The binder covers a largely helical, hydrophobic surface, edged by loops, on a type II toxin-antitoxin system VapC family toxin from Mucilaginibacter. The structures and binding effects described here may be plausible, but all are computed and none is measured.

Target sequence: MQFLIDTHVLIWYLDGSEKLPDRIRNIINDTDNDIIVSIVSLWEVVIKTSKHKRLSIDITFADVYNHIVDRDYLLLNVSLQHLNTLETLTLHHGDPFDRMLIAQALTEGLTIISADRQFDAYPANVSW

Starting minibinder: SPEEAERMEESARIMLRYLVEYAGRDILEAFRKRALGLSDEELDAMTLEELIEIADENYEEFLEALREFFANQ

Here is the predicted structure of the unmutated complex.
Amino acid sequence: MQFLIDTHVLIWYLDGSEKLPDRIRNIINDTDNDIIVSIVSLWEVVIKTSKHKRLSIDITFADVYNHIVDRDYLLLNVSLQHLNTLETLTLHHGDPFDRMLIAQALTEGLTIISADRQFDAYPANVSW
Amino acid sequence: SPEEAERMEESARIMLRYLVEYAGRDILEAFRKRALGLSDEELDAMTLEELIEIADENYEEFLEALREFFANQ
């Protein structure tokens, strides 16, 4: 099954954080699942690096990209189609990174793994 | 791989466009600290498309402007 993980799930997984429930860690570790990381999450981490202890200020896109490849995750780039889908979405205030993740999930038909209740306002499928 | 690099570059341009459009004119304050030979008048006169072009040409400087913008949210 294909899952798009949000930025917090990515960070918690990479950090070994206890905030990531064992059920979710098992989904991510299950080799029968395709785990998809969006490049949007990489942008969010890099832009907000002062808030992320494991990914410090000097981390490049290439460094974070290489970590994803080493774990056999699928990297989802942003396309103009994703941006077009986002522009048809009205009008929930919120984090621009989360909005783009939702647009990608809708465009690609993916289920999002996220603890964030704000995702419930959108027509995307969310798992927690 | 060269194909992956091209996809990431295209993706970066789309993300820069999106984030500049989200921040609107408010990113100008952060960018003025990082202006690269541009006067305040030149920065104030820029369209969003011109800001996107400058950001693409000065990626690391504009990334720092984005960091400052989001830190002040």
């Amino acid at each position: 099954m294909q899952f798009l993980i949000d930025t917090h799930v990515l960070i918690w997984y990479l950090d070994g954080s206890e905030k990531l429930p064992d059920r979710i860690r098992n989904i991510i570790n299950d080799t029968d699942n395709d785990i998809i990381v969006s490049i949007v999450s990489l942008w969010e981490v890099v832009i907000k690096t002062s808030k992320h202890k494991r990914l410090s200020i000097d981390i490049t896109f290439a460094d974070v990209y290489n970590h994803i490849v080493d774990r056999d995750y699928l990297l989802l780039n942003v396309s103009l189609q994703h941006l077009n889908t986002l522009e048809t979405l009205t009008l929930h205030h919120g984090d621009p990174f989360d909005r783009m993740l939702i647009a990608q999930a809708l465009t690609e038909g993916l289920t999002i793994i996220s603890a964030d209740r704000q995702f419930d306002a959108y027509p995307a499928n969310v798992s927690w | 791989s060269p194909e992956e690099a091209e996809r990431m570059e295209e993706s970066a341009r789309i993300m820069l466009r999106y984030l500049v459009e989200y921040a609107g004119r408010d990113i100008l304050e952060a960018f003025r600290k990082r202006a690269l030979g541009l006067s305040d008048e030149e920065l104030d006169a820029m369209t969003l498309e011109e800001l996107i072009e400058i950001a693409d040409e000065n990626y690391e400087e504009f990334l720092e402007a984005l960091r400052e913008f989001f830190a002040n949210q």

The binder meets the target through helices 1 and 5. Every edit is to the binder, and each variant is compared with its parent, the best design so far.

## Variant 1

How do p.Glu21His and p.Leu66Phe change binding to the target?

Prediction: They erode it sharply, and the starting design remains the parent. In helix 1, Glu21 lies near the like-charged target Glu87; in helix 5, Leu66 rests on target Ile47. Histidine should ease the repulsion, while phenylalanine may be too bulky, but the variant has no reliable modelled pose to confirm either idea.

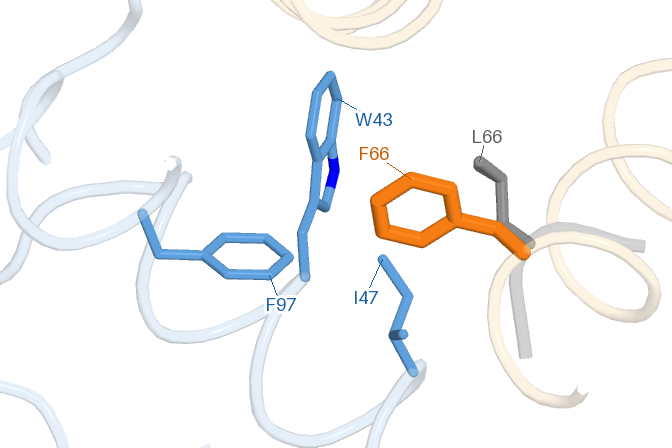
Close-up of p.Leu66Phe beside target Trp43, Ile47 and Phe97, with the old side chain gray, the new one orange and target residues blue. The close-ups each come from a single predicted structure, whose polar contacts are dashed; a bond that most other predictions lack is treated as absent in the text.

## Variant 2

If the binder carried p.Ala12Met and p.Arg67Ile, would its predicted binding get stronger?

Prediction: No, it would weaken. Ala12 in helix 1 only grazes target Trp43, whereas methionine lies against both Trp43 and Phe61. In helix 5, isoleucine keeps Arg67's contact with target Ile47 but cannot make its hydrogen bond to the Val46 backbone. Binder Ile14 and Leu16 also lose target Leu83 and Trp43, respectively. These losses apparently outweigh the added packing.

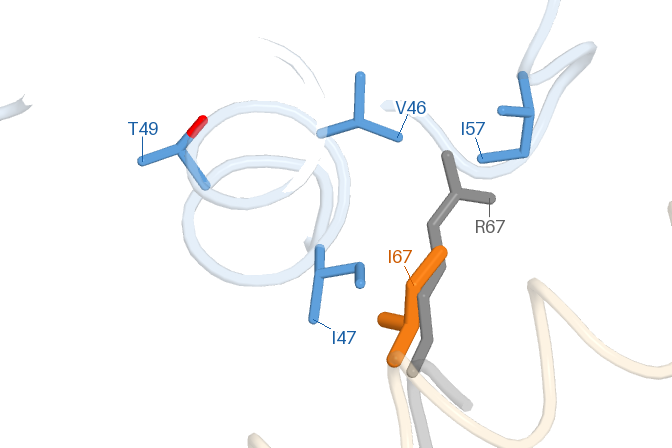
Close-up of p.Arg67Ile with target Val46, Ile47, Thr49 and Ile57.

## Variant 3

How do p.Arg7His, p.Tyr18Val and p.Arg67Met rate as modifications?

Prediction: Very harmful to binding, most likely. In helix 1, Arg7 just brushes target Asn77, but Tyr18 nestles among target Leu83, Leu86, Pro96 and Met100 and hydrogen-bonds to the Pro96 backbone. Valine has neither that reach nor a hydroxyl, and methionine cannot replace Arg67's hydrogen bond. No dependable pose emerges, so these explanations remain inferences.

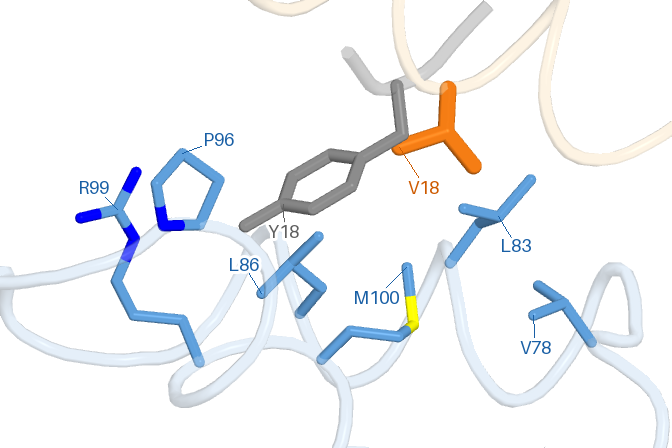
Close-up of p.Tyr18Val with target Leu83, Leu86, Pro96 and Met100.

## Variant 4

Would swapping the parent for a variant with p.Glu4Gln, p.Ile14Leu and p.Tyr22Phe improve our hit?

Prediction: No, it is a setback. All three sit in helix 1. Position 4 has no lasting target contact either way. Leu14 keeps isoleucine's contacts with target Val78, Ser79 and Leu83 but misses Leu80, while Phe22 rests on target Pro96 as tyrosine does. Such small differences do not clearly explain the decline.

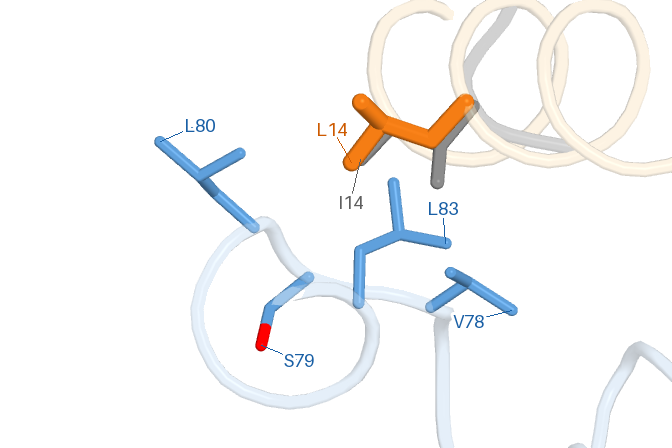
Close-up of p.Ile14Leu with target Val78, Ser79, Leu80 and Leu83.

## Variant 5

Do p.Arg7Gln and p.Leu19Val confer improved recognition of the target?

Prediction: No, recognition worsens greatly, and the model finds no convincing pose. Arg7 is peripheral, but Leu19, further along helix 1, fits against the aromatic rings of target Trp43 and Phe97. The shorter valine may leave a gap there, although the two edits cannot be separated.

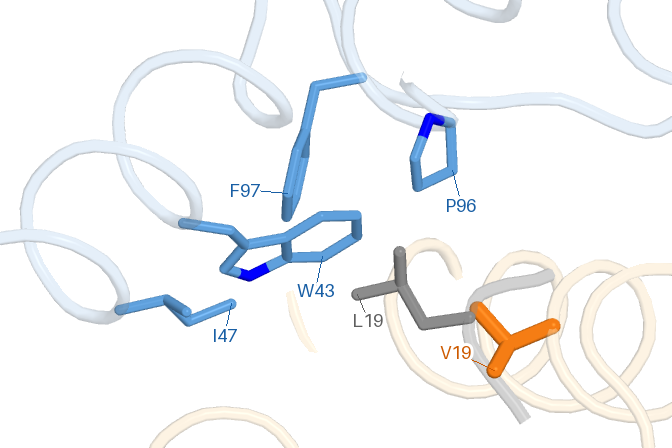
Close-up of p.Leu19Val with target Trp43, Ile47, Pro96 and Phe97.

## Variant 6

Should I prioritize p.Ile14Leu, p.Leu16Ile and p.Glu60Asp when choosing binders to make?

Prediction: Yes, expected binding rises, and this variant becomes the parent. Leu14 again touches target Val78, Ser79 and Leu83 without Leu80. In the same helix, Ile16 only skims target Trp43, which leucine lies against. Position 60 in helix 5 makes no persistent contact before or after. The contacts do not explain the gain, and since Leu14 also appears in variant 4, it cannot simply take the credit.

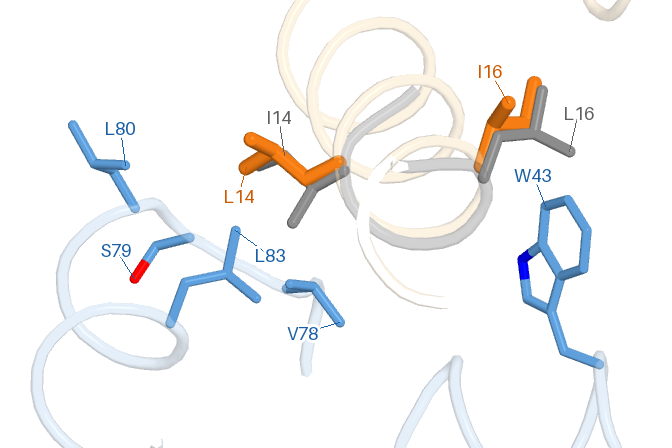
Close-up of p.Ile14Leu and p.Leu16Ile with target Trp43, Val78, Ser79, Leu80 and Leu83.

## Variant 7

What do p.Arg67Trp and p.Ala71Asp do to binding?

Prediction: They erode it severely. Trp67 settles against target Ser50, giving up arginine's hydrogen bond to the Val46 backbone and its contact with Ile47. A rigid ring seems a poor substitute for a long, flexible hydrogen-bond donor. Nearby in helix 5, Asp71 loses alanine's faint contact with target Lys51 and forms no stable salt bridge.

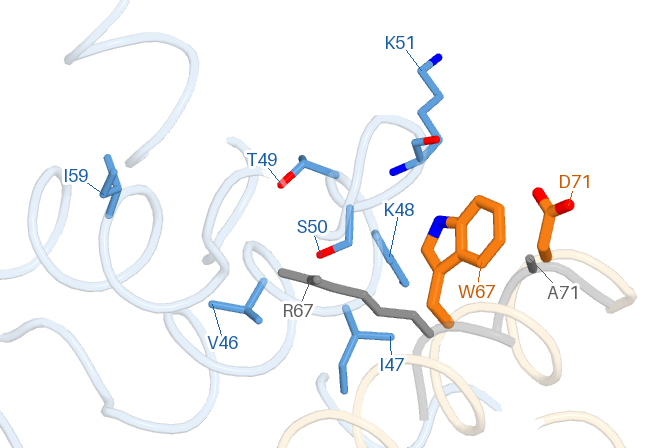
Close-up of p.Arg67Trp and p.Ala71Asp with target Val46, Ile47, Ser50 and Lys51.

## Variant 8

With p.Ala12His and p.Tyr59Arg, would the binder be expected to hold the target more tightly?

Prediction: Yes, binding strengthens, and both edits pass into the new parent. Where alanine hardly reaches target Trp43, His12 fits against Ile39, Trp43 and Phe61 and hydrogen-bonds to Trp43. Arg59 in helix 5 gives up tyrosine's contact with Trp43. Binder Ser11, Leu14 and Ile16 gain contacts with target Ile39, Leu80 and Trp43, respectively. Histidine's polar ring plausibly suits this aromatic patch, though its effect is not isolated.

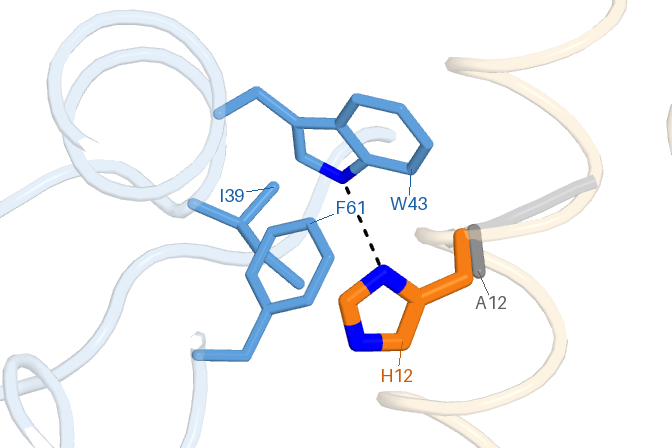
Close-up of p.Ala12His with target Ile39, Trp43 and Phe61.

## Variant 9

How would you rate p.His12Ala, p.Ile16Thr and p.Asn58Tyr?

Prediction: Probably harmful to binding. Ala12 surrenders histidine's packing and hydrogen bond, and both it and the more polar Thr16 merely graze target Trp43. Loop position 58 has no regular contact either way. Binder Leu63 shifts from target Val46 to Trp43 and Phe61, apparently without compensating. The result fits a useful role for His12 without proving it.

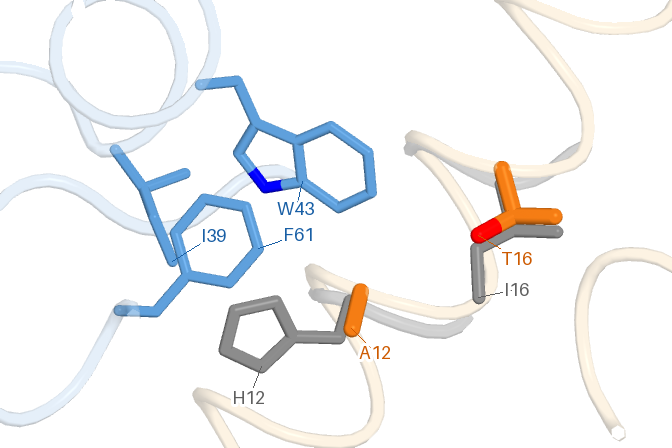
Close-up of p.His12Ala and p.Ile16Thr with target Ile39, Trp43 and Phe61.

## Variant 10

Would trading the parent for the p.Tyr22Trp and p.Arg59Leu variant be a step forward?

Prediction: No, a step back. In this parent, Tyr22 rests on target Pro96 and hydrogen-bonds to the Gly94 backbone; tryptophan keeps only the Pro96 contact. Unlike arginine, Leu59 lies against target Trp43 and Phe61, but binder Arg67 loses a hydrogen bond to the target Ile59 backbone. Extra hydrophobic contact may not repay the lost polar bonds.

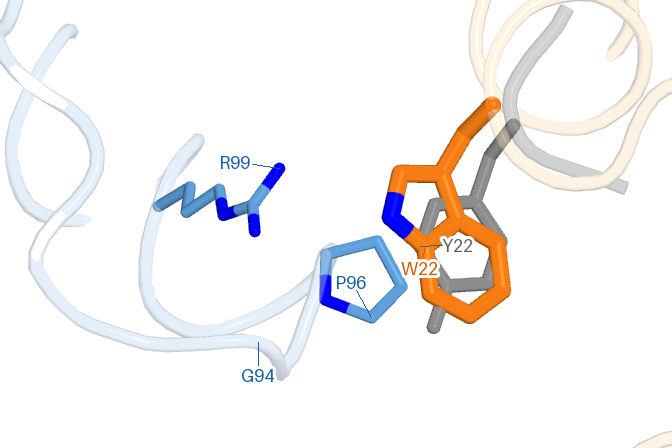
Close-up of p.Tyr22Trp with target Gly94, Pro96 and Arg99.

## Variant 11

Is the target recognized better with p.Leu19Ile and p.Leu63Pro?

Prediction: No, recognition is much worse. Ile19 leaves target Trp43 and Phe97 for Pro96, suggesting that side-chain shape matters as well as hydrophobicity. Pro63 loses leucine's contact with target Val46, scarcely reaches Ile47, and may distort helix 5, since proline lacks a backbone NH. Binder Met15 and Ile16 also lose target Val78 and Trp43, respectively.

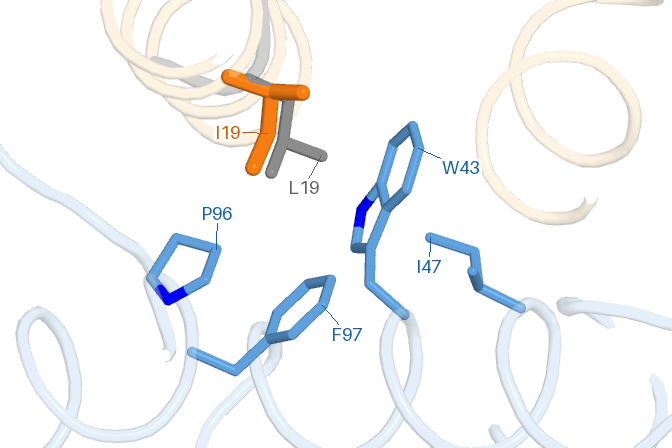
Close-up of p.Leu19Ile with target Trp43, Ile47, Pro96 and Phe97.

## Variant 12

Do p.Arg32His, p.Ala45Gly and p.Phe69Tyr deserve priority?

Prediction: No, expected binding falls. These positions, in helices 2, 3 and 5, have no sustained target contact before or after, so the interface offers no explanation. The binder's own fold may suffer, for instance because glycine favors a helix less than alanine does.

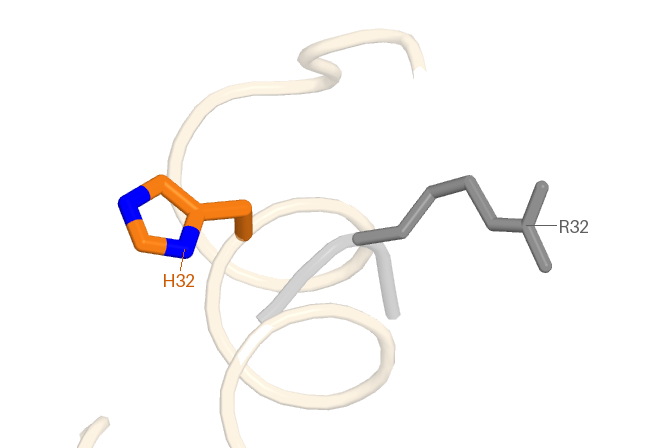
Close-up of p.Arg32His, with no target residue near enough to be drawn.

## Variant 13

How do p.Leu19Asp and p.Ala71Gly affect binding?

Prediction: They erode it badly, leaving no trustworthy pose. Aspartate would put a charge where Leu19 meets target Trp43 and Phe97, and burying a charge among hydrophobic rings is usually costly. Gly71 removes a methyl group that only brushes target Lys51, making it the less likely cause.

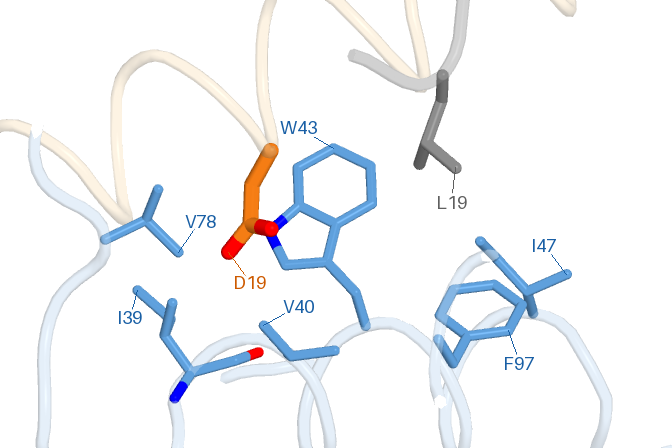
Close-up of p.Leu19Asp, laid onto the earlier design's pose, with target Val40, Trp43, Ile47 and Phe97.

## Variant 14

If the binder carried p.Tyr22Phe, p.Leu66Val and p.Gln73Met, would modelled binding strengthen?

Prediction: No, it would weaken instead. Phe22 stays on target Pro96 but lacks the hydroxyl that bonds to Gly94. Leu66 touches both target Trp43 and Ile47 in this parent, while the shorter valine reaches only Ile47. Terminal position 73 makes no lasting contact either way. Either interface loss could account for the decline.

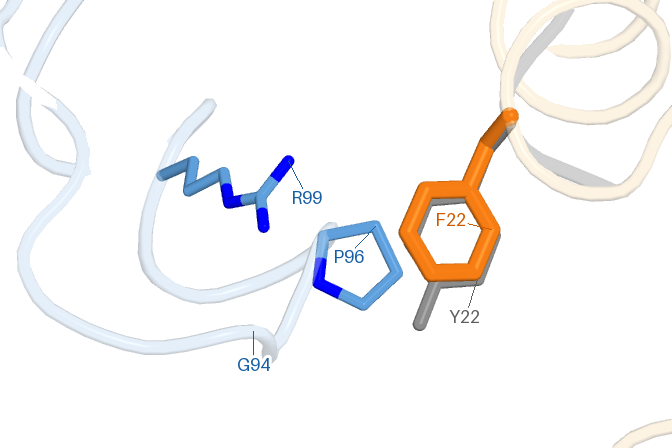
Close-up of p.Tyr22Phe with target Gly94, Pro96 and Arg99.

## Variant 15

What rating do p.Glu64Met and p.Arg67Leu earn?

Prediction: Harmful to binding, most likely. Met64 in helix 5 removes a like-charge pairing with target Asp58, which should help. However, Arg67 in this parent forms a salt bridge with Asp58, hydrogen-bonds to the target Val46 and Ile59 backbones, and lies along Ile47. Leucine exchanges all that for contact with target Ser50, probably the larger effect.

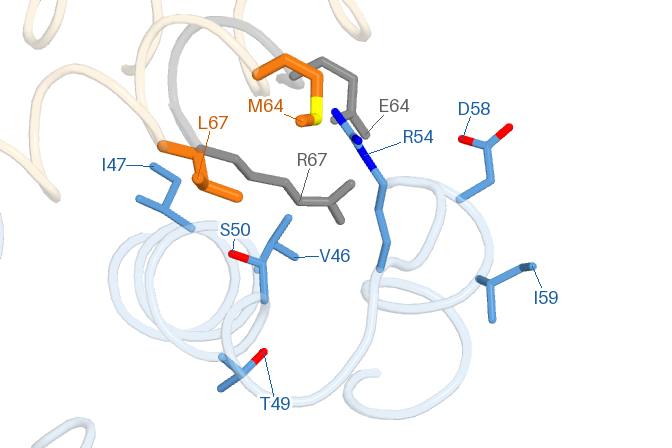
Close-up of p.Arg67Leu and p.Glu64Met with target Val46, Ile47, Ser50, Asp58 and Ile59.

## Variant 16

Would replacing the parent with the p.Tyr18Ser and p.Leu66Phe variant improve our hit?

Prediction: No, it is a major setback, with no credible pose. Serine keeps a hydroxyl but is probably too short to fill Tyr18's pocket or reach the target Pro96 backbone. Phe66 may crowd target Trp43 and Ile47, where leucine fits. Both changes echo earlier variants that lose their pose, so neither can be singled out.

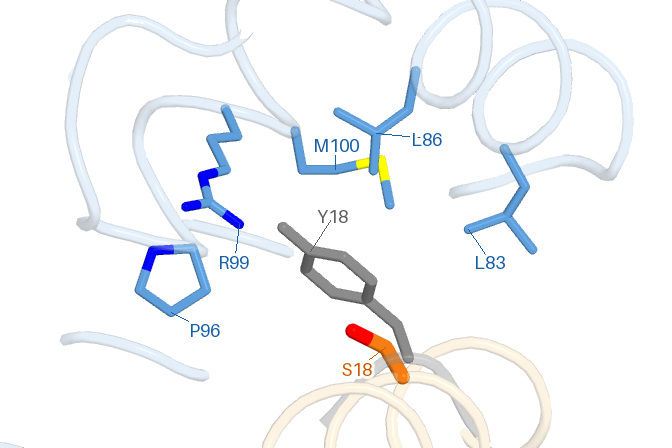
Close-up of p.Tyr18Ser, laid onto the earlier design's pose, with target Leu83, Leu86, Pro96 and Met100.

## Variant 17

Do p.His12Lys, p.Glu64His and p.Phe70Leu improve recognition of the target?

Prediction: No, recognition worsens. Lys12 keeps contact with target Trp43 but loses the hydrogen bond, along with Ile39 and Phe61. In helix 5, Phe70 spans target Ile47, Pro96 and Phe97 and makes a backbone hydrogen bond to Lys51; leucine retains only Phe97. His64 removes the repulsion with target Asp58, but binder Arg67 loses its salt bridge there. Rings seem to fill positions 12 and 70 better.

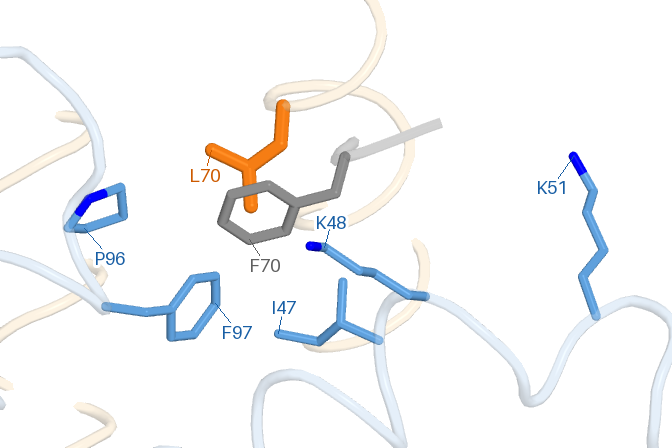
Close-up of p.Phe70Leu with target Ile47, Lys51, Pro96 and Phe97.

## What this target wants

Variant 8 is the best design overall, predicted to bind far better than the starting design and modelled with a confident interface. It carries p.Ala12His, p.Ile14Leu, p.Leu16Ile, p.Tyr59Arg and p.Glu60Asp.

Final sequence: SPEEAERMEESHRLMIRYLVEYAGRDILEAFRKRALGLSDEELDAMTLEELIEIADENRDEFLEALREFFANQ

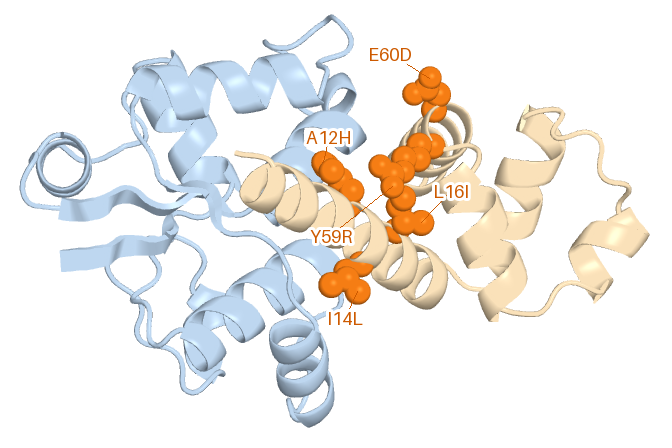
The whole final complex, with the target pale blue, the binder pale orange and side chains that differ from the start as orange spheres.

Because every variant combines edits, preferences at single positions are inferences. In helix 1, the predictions favor a hydrogen-bonding ring at position 12 and leucine at 19, both against target Trp43, with aliphatic side chains at 14 and 16. They favor tyrosines at 18 and 22, which combine packing with hydrogen bonds to the target backbone at Pro96 and Gly94. Binder Met8, Ser11 and Met15 also carry the interface, around target Tyr65, Val78 and Val40, but no variant tests them.

In helix 5, the predictions favor leucines at 63 and 66 and phenylalanine at 70, covering target Val46, Ile47 and Phe97. Arginine suits position 67, where it reaches both the target backbone and Asp58.

They argue against shrinking Tyr18, shortening, reshaping or charging Leu19, changing the size of Leu66, putting proline in helix 5, and trading the polar bonds of Tyr22 or Arg67 for hydrophobic contact alone.